# Reading a nanobody interface on YeaI, one swap at a time

The surface in question is a patch where two helices, a short strand and several loops meet. It is rich in acidic side chains, with a few aromatic and small residues between them. It belongs to the inner membrane protein YeaI from *Clostridium scindens*, possibly to just one domain of it, and the binder covering it is a nanobody. Structures and outcomes alike are computed: every effect on binding here is a model's reasonable guess, and none has been measured.

Target sequence: MAYKDLLTGLSTRNELEDFMSSHLKNGYSGMLLEIDIHDFRGINLKYGYQMGDRLLKRVAQIAEKMAEGCGVAARIGLDIFAIFFTEEAKREQVYQDYNNKARN

Starting nanobody sequence: DVQLQESGGGLVQAGGSLRLSCAASGSISSMYAVGWWRQAPGKEREFVARINNAGDPRLADSVKGRFTISIDSAENTLALQMNRLKPEDTAVYYCFALKYVTYWGQGTQVTVSS

Structure prediction before any mutation:
Amino acid sequence: MAYKDLLTGLSTRNELEDFMSSHLKNGYSGMLLEIDIHDFRGINLKYGYQMGDRLLKRVAQIAEKMAEGCGVAARIGLDIFAIFFTEEAKREQVYQDYNNKARN
Amino acid sequence: DVQLQESGGGLVQAGGSLRLSCAASGSISSMYAVGWWRQAPGKEREFVARINNAGDPRLADSVKGRFTISIDSAENTLALQMNRLKPEDTAVYYCFALKYVTYWGQGTQVTVSS
């Protein structure tokens, strides 16, 4: 059973951390991008919590698009998002390179 | 390691339907996400659909209302039901599974004739 952030539908901090730990323990490298919303408290104070929630949902949509098929997007704090980009298991198959060299 | 094998591709007339299947060597329920990408000749790969580990489907805007993604837990297969096919849907369709890395199948050709 996977827990998702109720507002955005993204993975939680714990789910992201579990995924990254498993990825790295299996010998793969990755890249972590952190996205912070500048002055999110000020946005809530000036425009209200409904507008703040709409902004969070919009940022989440962007993060999820960036991660589709190549990583995990998560909301890890109030106004903090993360994307962990993974290596593909079948990238750089030695079989393809070997076949090309064998023909020469 | 997760091995994926697509099936169900072929030639179909515009307006027709196809059902793609993807068999996995590992339990699909253990994957963070499973889904489909496609690549038409001369174009970059395009996201089609996925189901995450909470069972939530997401489909690309270009296929919403026409395609349905599902998992058959008993058969341990991922399916893509493709209805009202258009020539623009012509592509090689790749199954993917995200566990700790992304695994890809070899692809199955779908050709939609006008």

Numbering runs straight along each chain shown, not by an antibody scheme.

In the starting model, the nanobody's CDR2 faces target Glu64 with two arginines, Arg50 and Arg58, while Asn53 and Ala54 sit near target Lys4. Its CDR3 lies across target Phe19, Ser22, His23, Asn26 and Tyr28. From the framework, Arg45 pairs with target Glu88. Each step below makes one swap in the reference, the best design so far. A swap with a predicted gain joins the reference; any other is dropped.

## Tyrosine 100 to lysine

Tyr100 sits in CDR3. What happens if its aromatic ring gives way to a long, positively charged chain?

Predicted affinity decreases sharply, and the reference stays as it was. Tyr100 rests against target Ser22, His23, Asn26 and Tyr28, and its backbone hydrogen-bonds to His23. With lysine, the model finds no placement it can trust, so there are no new contacts to read. A likely reason is the loss of the aromatic ring, which lysine cannot replace in this cluster.

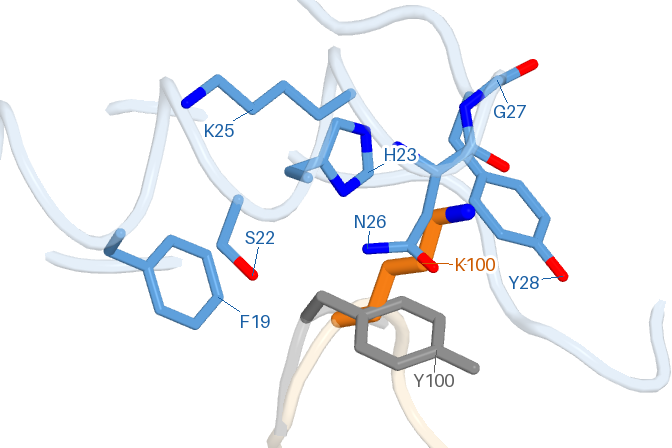
Tyrosine 100 to lysine, with the old side chain gray, the new one orange (laid onto the earlier pose) and target residues including Ser22, His23, Asn26 and Tyr28 blue. In every panel, a dashed line is a polar contact in that particular model; some don't hold up in repeat predictions, and the text doesn't count them.

## Valine 101 to threonine

Next door in CDR3, Val101 is nonpolar. Does a side chain of similar size with a hydroxyl group do better or worse?

The calculation favors threonine, and the swap joins the reference. Val101 touches target Tyr28 and Ala89; Thr101 keeps only Tyr28. The whole pose shifts, and several contacts disappear: Arg45 with target Glu88, Arg58 with Glu64, and Tyr100 with His23. The contact list, mostly losses, does not explain the gain.

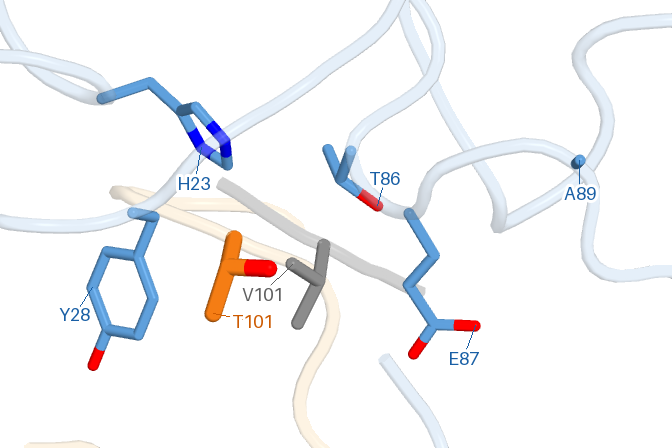
Valine 101 to threonine, beside target His23, Tyr28, Thr86, Glu87 and Ala89.

## Alanine 54 to serine

Ala54 is a small CDR2 residue. Does adding one hydroxyl group matter?

Hardly: predicted affinity is about the same, and alanine stays in the reference. Ala54 lies against target Lys4, while Ser54 only grazes it. Elsewhere, Trp37 gains a contact with target Cys70 and Tyr100 loses one with Tyr28. The swap is small, and these modest changes may roughly cancel.

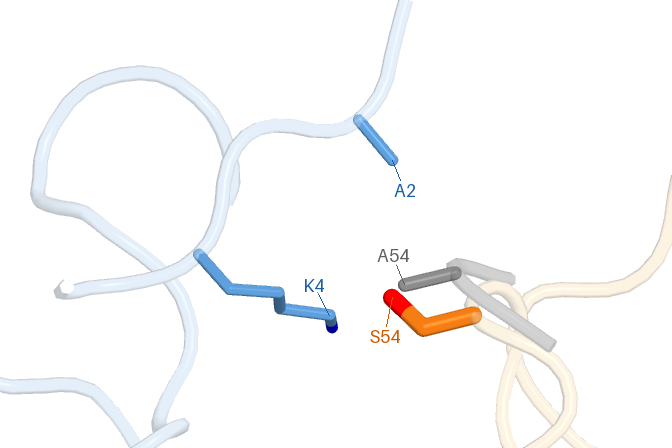
Alanine 54 to serine, beside target Ala2 and Lys4.

## Lysine 99 to proline

Lys99 lies in CDR3, just before Tyr100. What if this charged, flexible residue becomes a compact, uncharged one?

A predicted gain follows, and proline 99 is carried forward. The position itself offers little explanation, since lysine and proline alike make only marginal contact with target Phe19. The differences appear at other binder residues: Arg58 now lies against target Glu64, Tyr100 regains Ser22, and Thr101 hydrogen-bonds to His23. The benefit may therefore come through the neighbors rather than from proline's own touch.

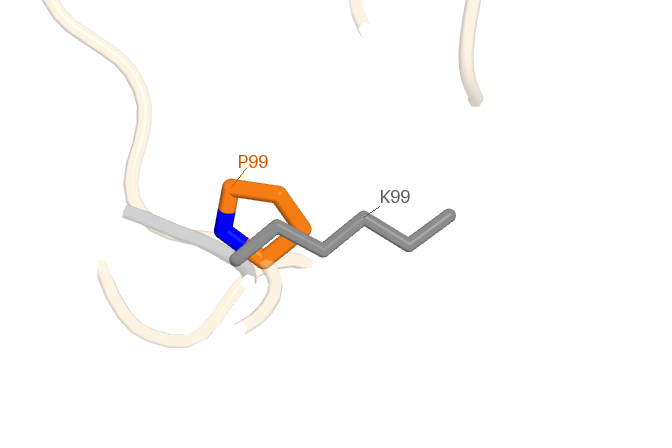
Lysine 99 to proline, with no target residue close enough to be drawn.

## Arginine 50 to aspartate

Arg50, in CDR2, is positively charged. How does the interface respond when that charge is reversed?

The swap is strongly disfavored by the calculation, so arginine remains. In the reference, Arg50 forms a salt bridge with target Glu64. Aspartate leaves the model without a dependable pose. The probable cause is charge: an acid here would face an acidic target residue, replacing attraction with repulsion.

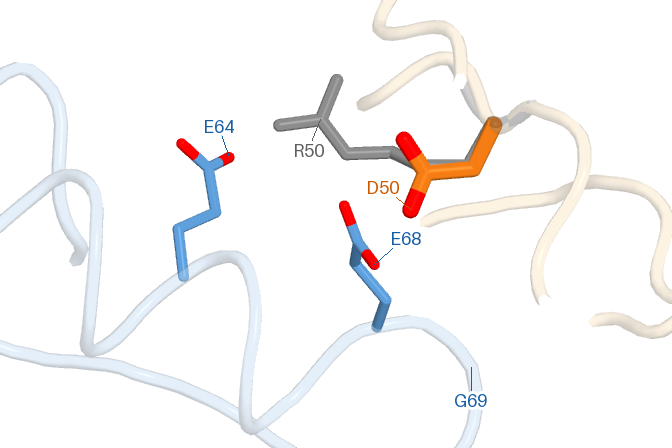
Arginine 50 to aspartate, laid onto the earlier pose, beside target Glu64, Glu68 and Gly69.

## Leucine 98 to phenylalanine

Leu98 is a nonpolar CDR3 residue. Would a larger, aromatic one be an improvement?

Predicted affinity decreases, and leucine is kept. This happens even though the contacts at the position multiply: Leu98 meets target Phe19 and Gly71, whereas Phe98 meets both of those plus Cys70, Val72 and Thr86. Meanwhile, the binder's Thr102 loses its hydrogen bond to target Thr86. Perhaps the bulkier ring gains its contacts at that neighbor's expense; more touching is not automatically better.

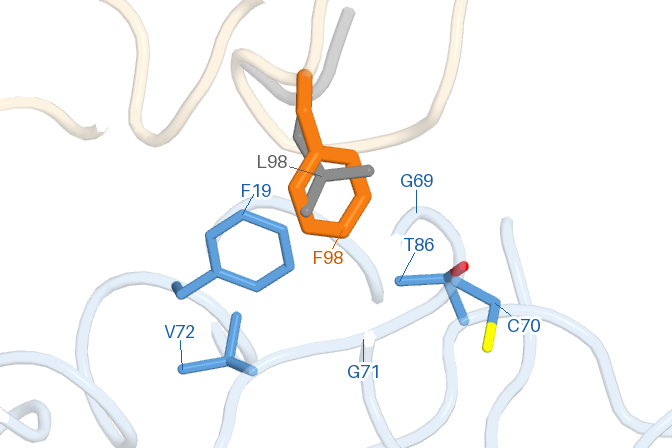
Leucine 98 to phenylalanine, beside target Phe19, Gly69, Cys70, Gly71, Val72 and Thr86.

## Threonine 102 to glutamine

Thr102, also in CDR3, is short and polar. Can a longer polar side chain take its place?

Here the calculation shows a large predicted loss, and the reference is unchanged. Thr102 hydrogen-bonds to the backbone of target Gly69 and to Thr86. For glutamine, no reliable arrangement emerges. Since both residues are polar, the extra length is the likelier problem.

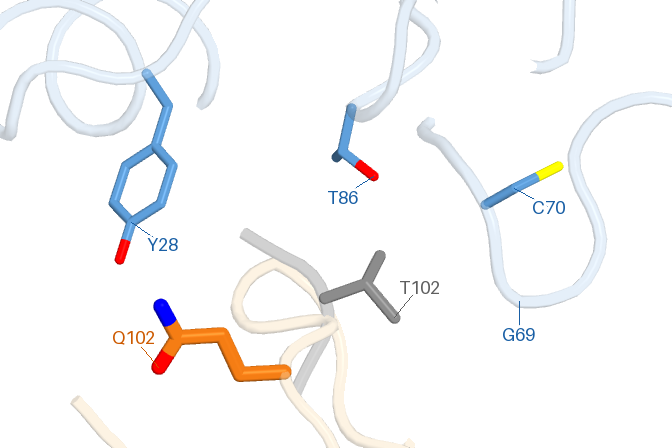
Threonine 102 to glutamine, laid onto the earlier pose, beside target Tyr28, Gly69, Cys70 and Thr86.

## Threonine 101 to leucine

The reference now has threonine at 101. What if the position becomes nonpolar again, this time with a bulkier residue?

Predicted affinity falls steeply, so threonine stays. Thr101 hydrogen-bonds to target His23 and rests against Tyr28. Leucine cannot form that hydrogen bond, which is a plausible reason for the loss, and the model gives it no pose worth interpreting. The earlier valine, also nonpolar, was disfavored against threonine too, though less severely.

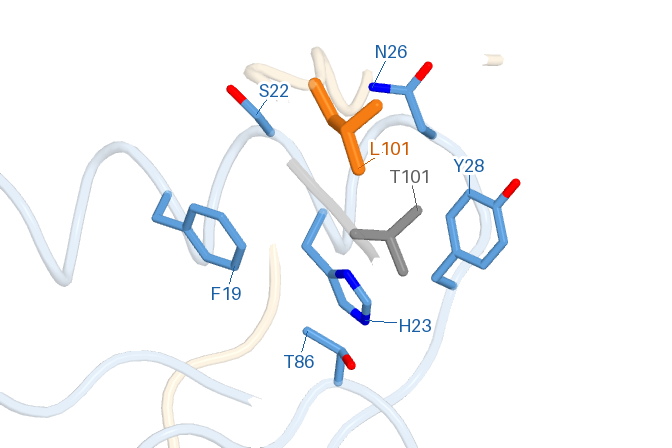
Threonine 101 to leucine, laid onto the earlier pose, beside target residues including Ser22, His23, Asn26 and Tyr28.

## Tyrosine 100 to lysine, beside proline 99 and threonine 101

Both of Tyr100's neighbors have changed since lysine was first tried here. Does the new setting alter the answer?

It does not: the predicted loss is again large, and tyrosine remains. Tyr100 now touches target Ser22, Asn26 and Tyr28, with its backbone still bonded to His23. Lysine once more yields no settled pose. The repeat fits the earlier inference that this site needs an aromatic ring.

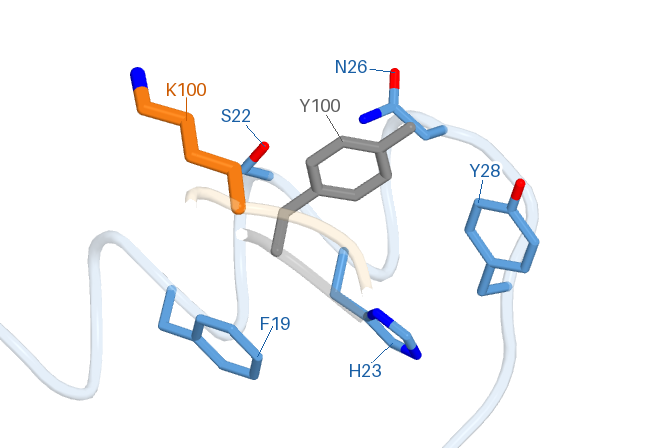
Tyrosine 100 to lysine in the updated reference, beside target Phe19, Ser22, His23, Asn26 and Tyr28.

## Arginine 58 to glutamate

Arg58 is another positive residue of CDR2. What does an acidic side chain do in its place?

Glutamate is heavily disfavored by the calculation, and the reference keeps arginine. Arg58 lies along target Glu64 and forms a salt bridge with Glu68. Once it is replaced, the modelled pose is no longer trustworthy. As at position 50, like charges probably repel where opposite charges had attracted.

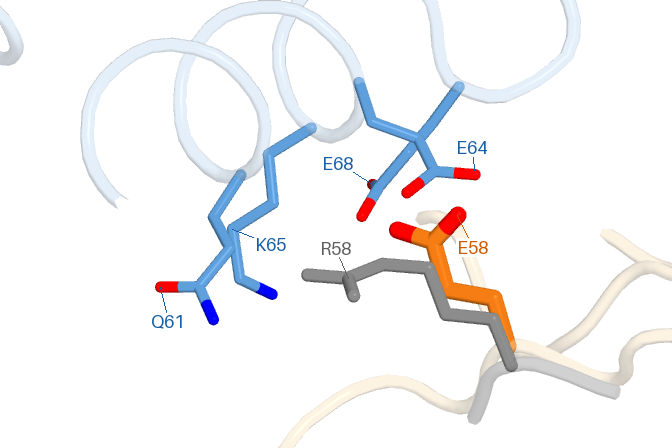
Arginine 58 to glutamate, beside target Gln61, Glu64, Lys65 and Glu68.

## Aspartate 56 to arginine

Asp56, in CDR2, has no steady contact with the target. What might a long, positive side chain do from the same spot?

Predicted affinity increases, and arginine 56 enters the reference. The new side chain forms a salt bridge with target Glu64. Arg50 gives up its own bridge to Glu64 and instead hydrogen-bonds to the backbone of target Ala67 and Glu68, also resting against Glu68. Two contacts fade: Trp37 with Glu68, and Phe96 with Gly69. Opposite charge is the likely benefit, as an acid near Glu64 becomes a base that can pair with it.

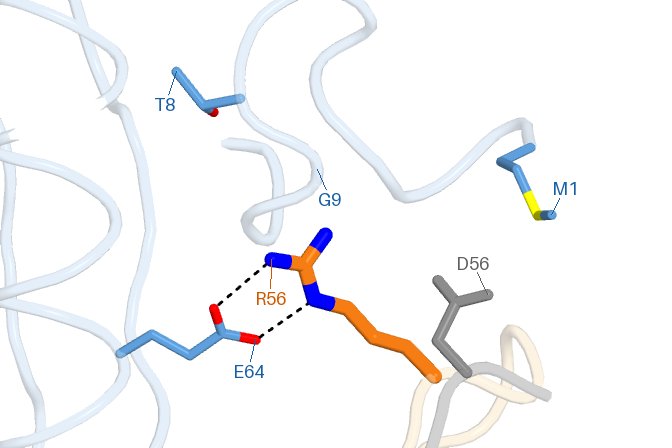
Aspartate 56 to arginine, beside target Met1, Thr8, Gly9 and Glu64.

## Phenylalanine 96 to leucine

Phe96 stands at the start of CDR3. Is a smaller nonpolar residue an adequate substitute?

The step brings a large predicted loss, and phenylalanine stays. Yet Phe96 only brushes target Gly69, and leucine gives no dependable pose to compare. The contacts do not account for so big an effect. The ring may matter within the nanobody itself, but nothing here shows that.

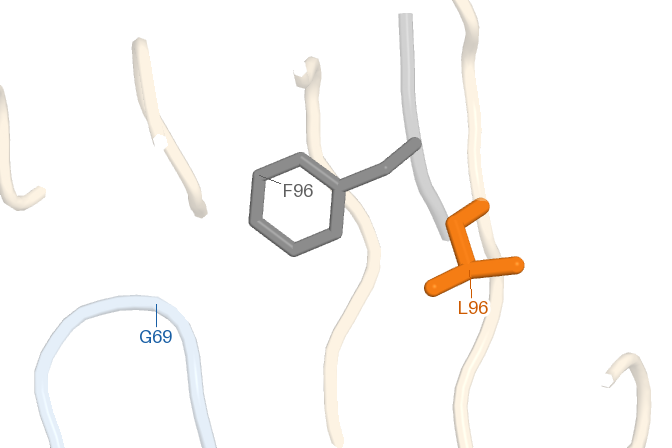
Phenylalanine 96 to leucine, beside target Gly69.

## Alanine 54 to threonine

Serine made little difference at 54. Does threonine, which adds a methyl group as well as a hydroxyl, behave the same way?

This time predicted affinity decreases, and alanine holds its place. Ala54 touches target Met1 and Lys4, while Thr54 keeps only Lys4. The lost contact agrees with the direction of the result, but it is thin evidence for a cause.

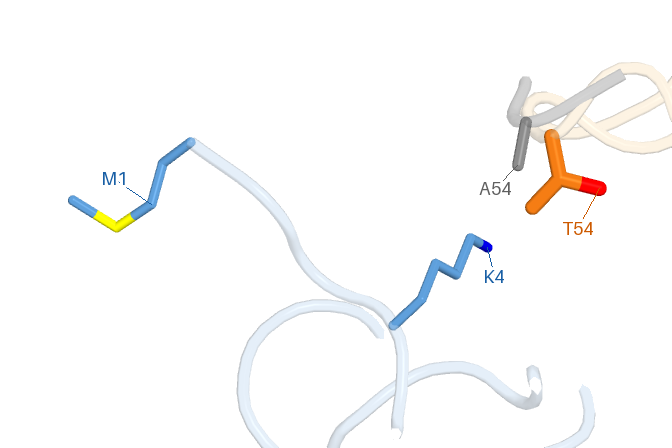
Alanine 54 to threonine, beside target Met1 and Lys4.

## Proline 99 to methionine

Proline replaced lysine at 99. Would a longer, flexible, uncharged side chain serve as well?

The calculation disfavors methionine, so proline is retained. Both residues merely skim target Phe19. Elsewhere, Arg56 gains a hydrogen bond to the backbone of target Thr8, but Thr101 loses its bond to His23. That second bond appeared when proline arrived, so its loss may be part of the cost.

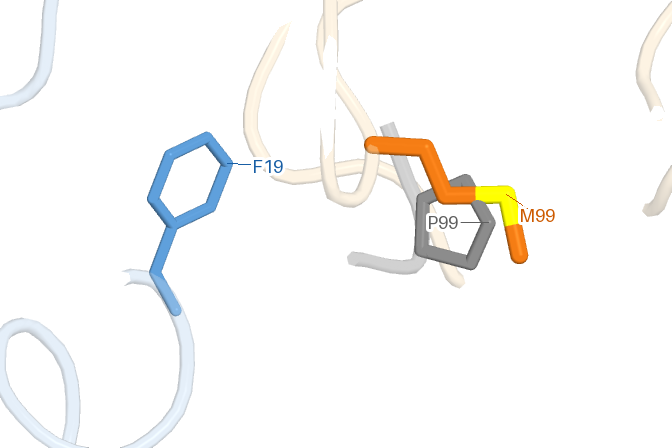
Proline 99 to methionine, beside target Phe19.

## Alanine 54 to aspartate

Now position 54 receives a negative charge. How does the calculation judge it?

Predicted affinity stays about level, and the reference does not change. Asp54 loses alanine's contacts with target Met1 and Lys4 and sits close to Glu64, which has the same charge. Arg58 also loses its salt bridge with Glu68, and Leu98 its contact with Cys70. The contacts would suggest a loss, and they do not explain why none is predicted. They also weaken the case against threonine, since aspartate gives up Met1 as well without penalty.

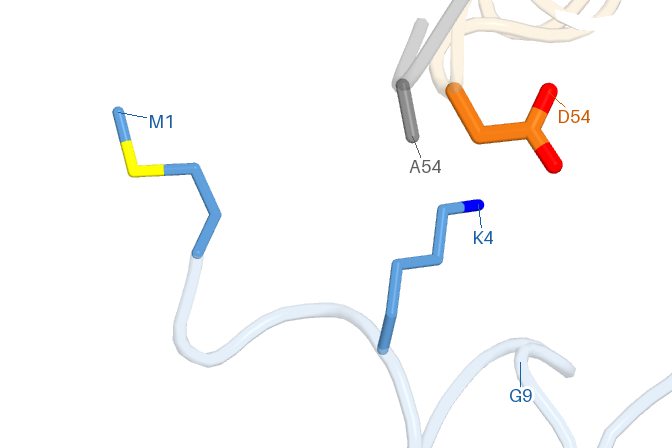
Alanine 54 to aspartate, beside target Met1, Lys4 and Gly9.

## Arginine 50 to histidine

Reversing the charge at 50 has been tried. What about a shorter ring that carries, at most, a weaker positive charge?

A steep predicted loss results, and arginine stays. In the reference, Arg50 hydrogen-bonds to the backbone of target Ala67, Glu68, Gly69 and Gly71 and lies against Glu68. His50 has only a faint contact with Glu64. Arg58, Phe96 and Thr102 pick up contacts with Glu68 or Gly69, but Leu98, Thr102 and Trp104 all lose Cys70. Histidine is probably too short to replace arginine's many bonds.

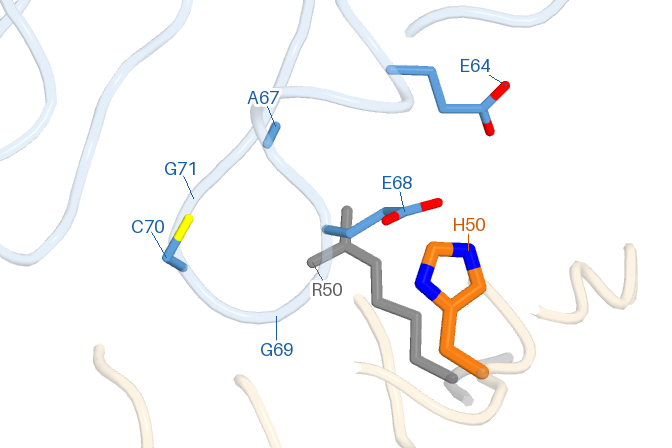
Arginine 50 to histidine, beside target Glu64, Ala67, Glu68, Gly69, Cys70 and Gly71.

## The design that stands at the end

The best design carries three swaps: valine 101 to threonine, lysine 99 to proline and aspartate 56 to arginine. Its predicted gain over the starting nanobody is large, though the modelled interface earns only moderate confidence.

Final nanobody sequence: DVQLQESGGGLVQAGGSLRLSCAASGSISSMYAVGWWRQAPGKEREFVARINNAGRPRLADSVKGRFTISIDSAENTLALQMNRLKPEDTAVYYCFALPYTTYWGQGTQVTVSS

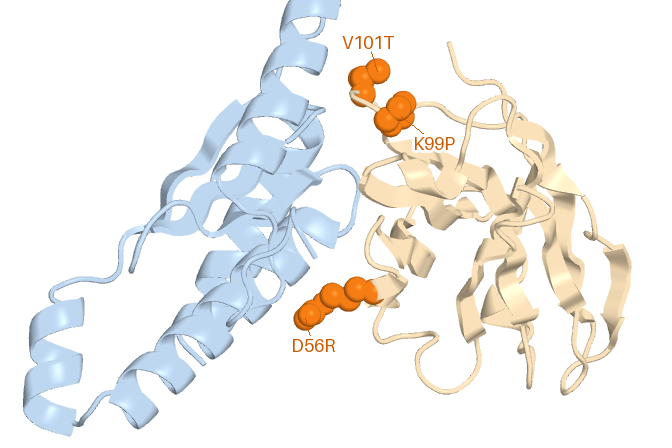
The whole final complex, with the target pale blue, the nanobody pale orange and the side chains that differ from the start shown as orange spheres.

## What this target wants from a binder

The predictions favor positive charge in CDR2, facing target Glu64 and Glu68. Arginine is preferred at 50, 56 and 58. Acids at 50 and 58 bring large predicted losses, and histidine at 50 shows that a partial stand-in is not enough.

In CDR3, position 100 calls for an aromatic side chain near target Ser22, Asn26 and Tyr28; lysine fails there in both settings. Position 101 suits a small polar residue that can bond to His23, and nonpolar valine and leucine both rank lower. Position 102 favors short, polar threonine over longer glutamine. At 98, leucine beats phenylalanine despite touching less of the target.

Some preferences come without a clear mechanism. Proline does better than lysine or methionine at 99, perhaps through its neighbors, and phenylalanine is strongly preferred at 96 despite its slight contact. Position 54 is more tolerant: serine and aspartate change little, while threonine costs something.

For a new binder, the predictions favor matching the acidic patch with long basic side chains, keeping the aromatic anchor, and using compact polar residues beside it. They advise against acids facing the glutamates, and against judging a swap by its number of contacts alone.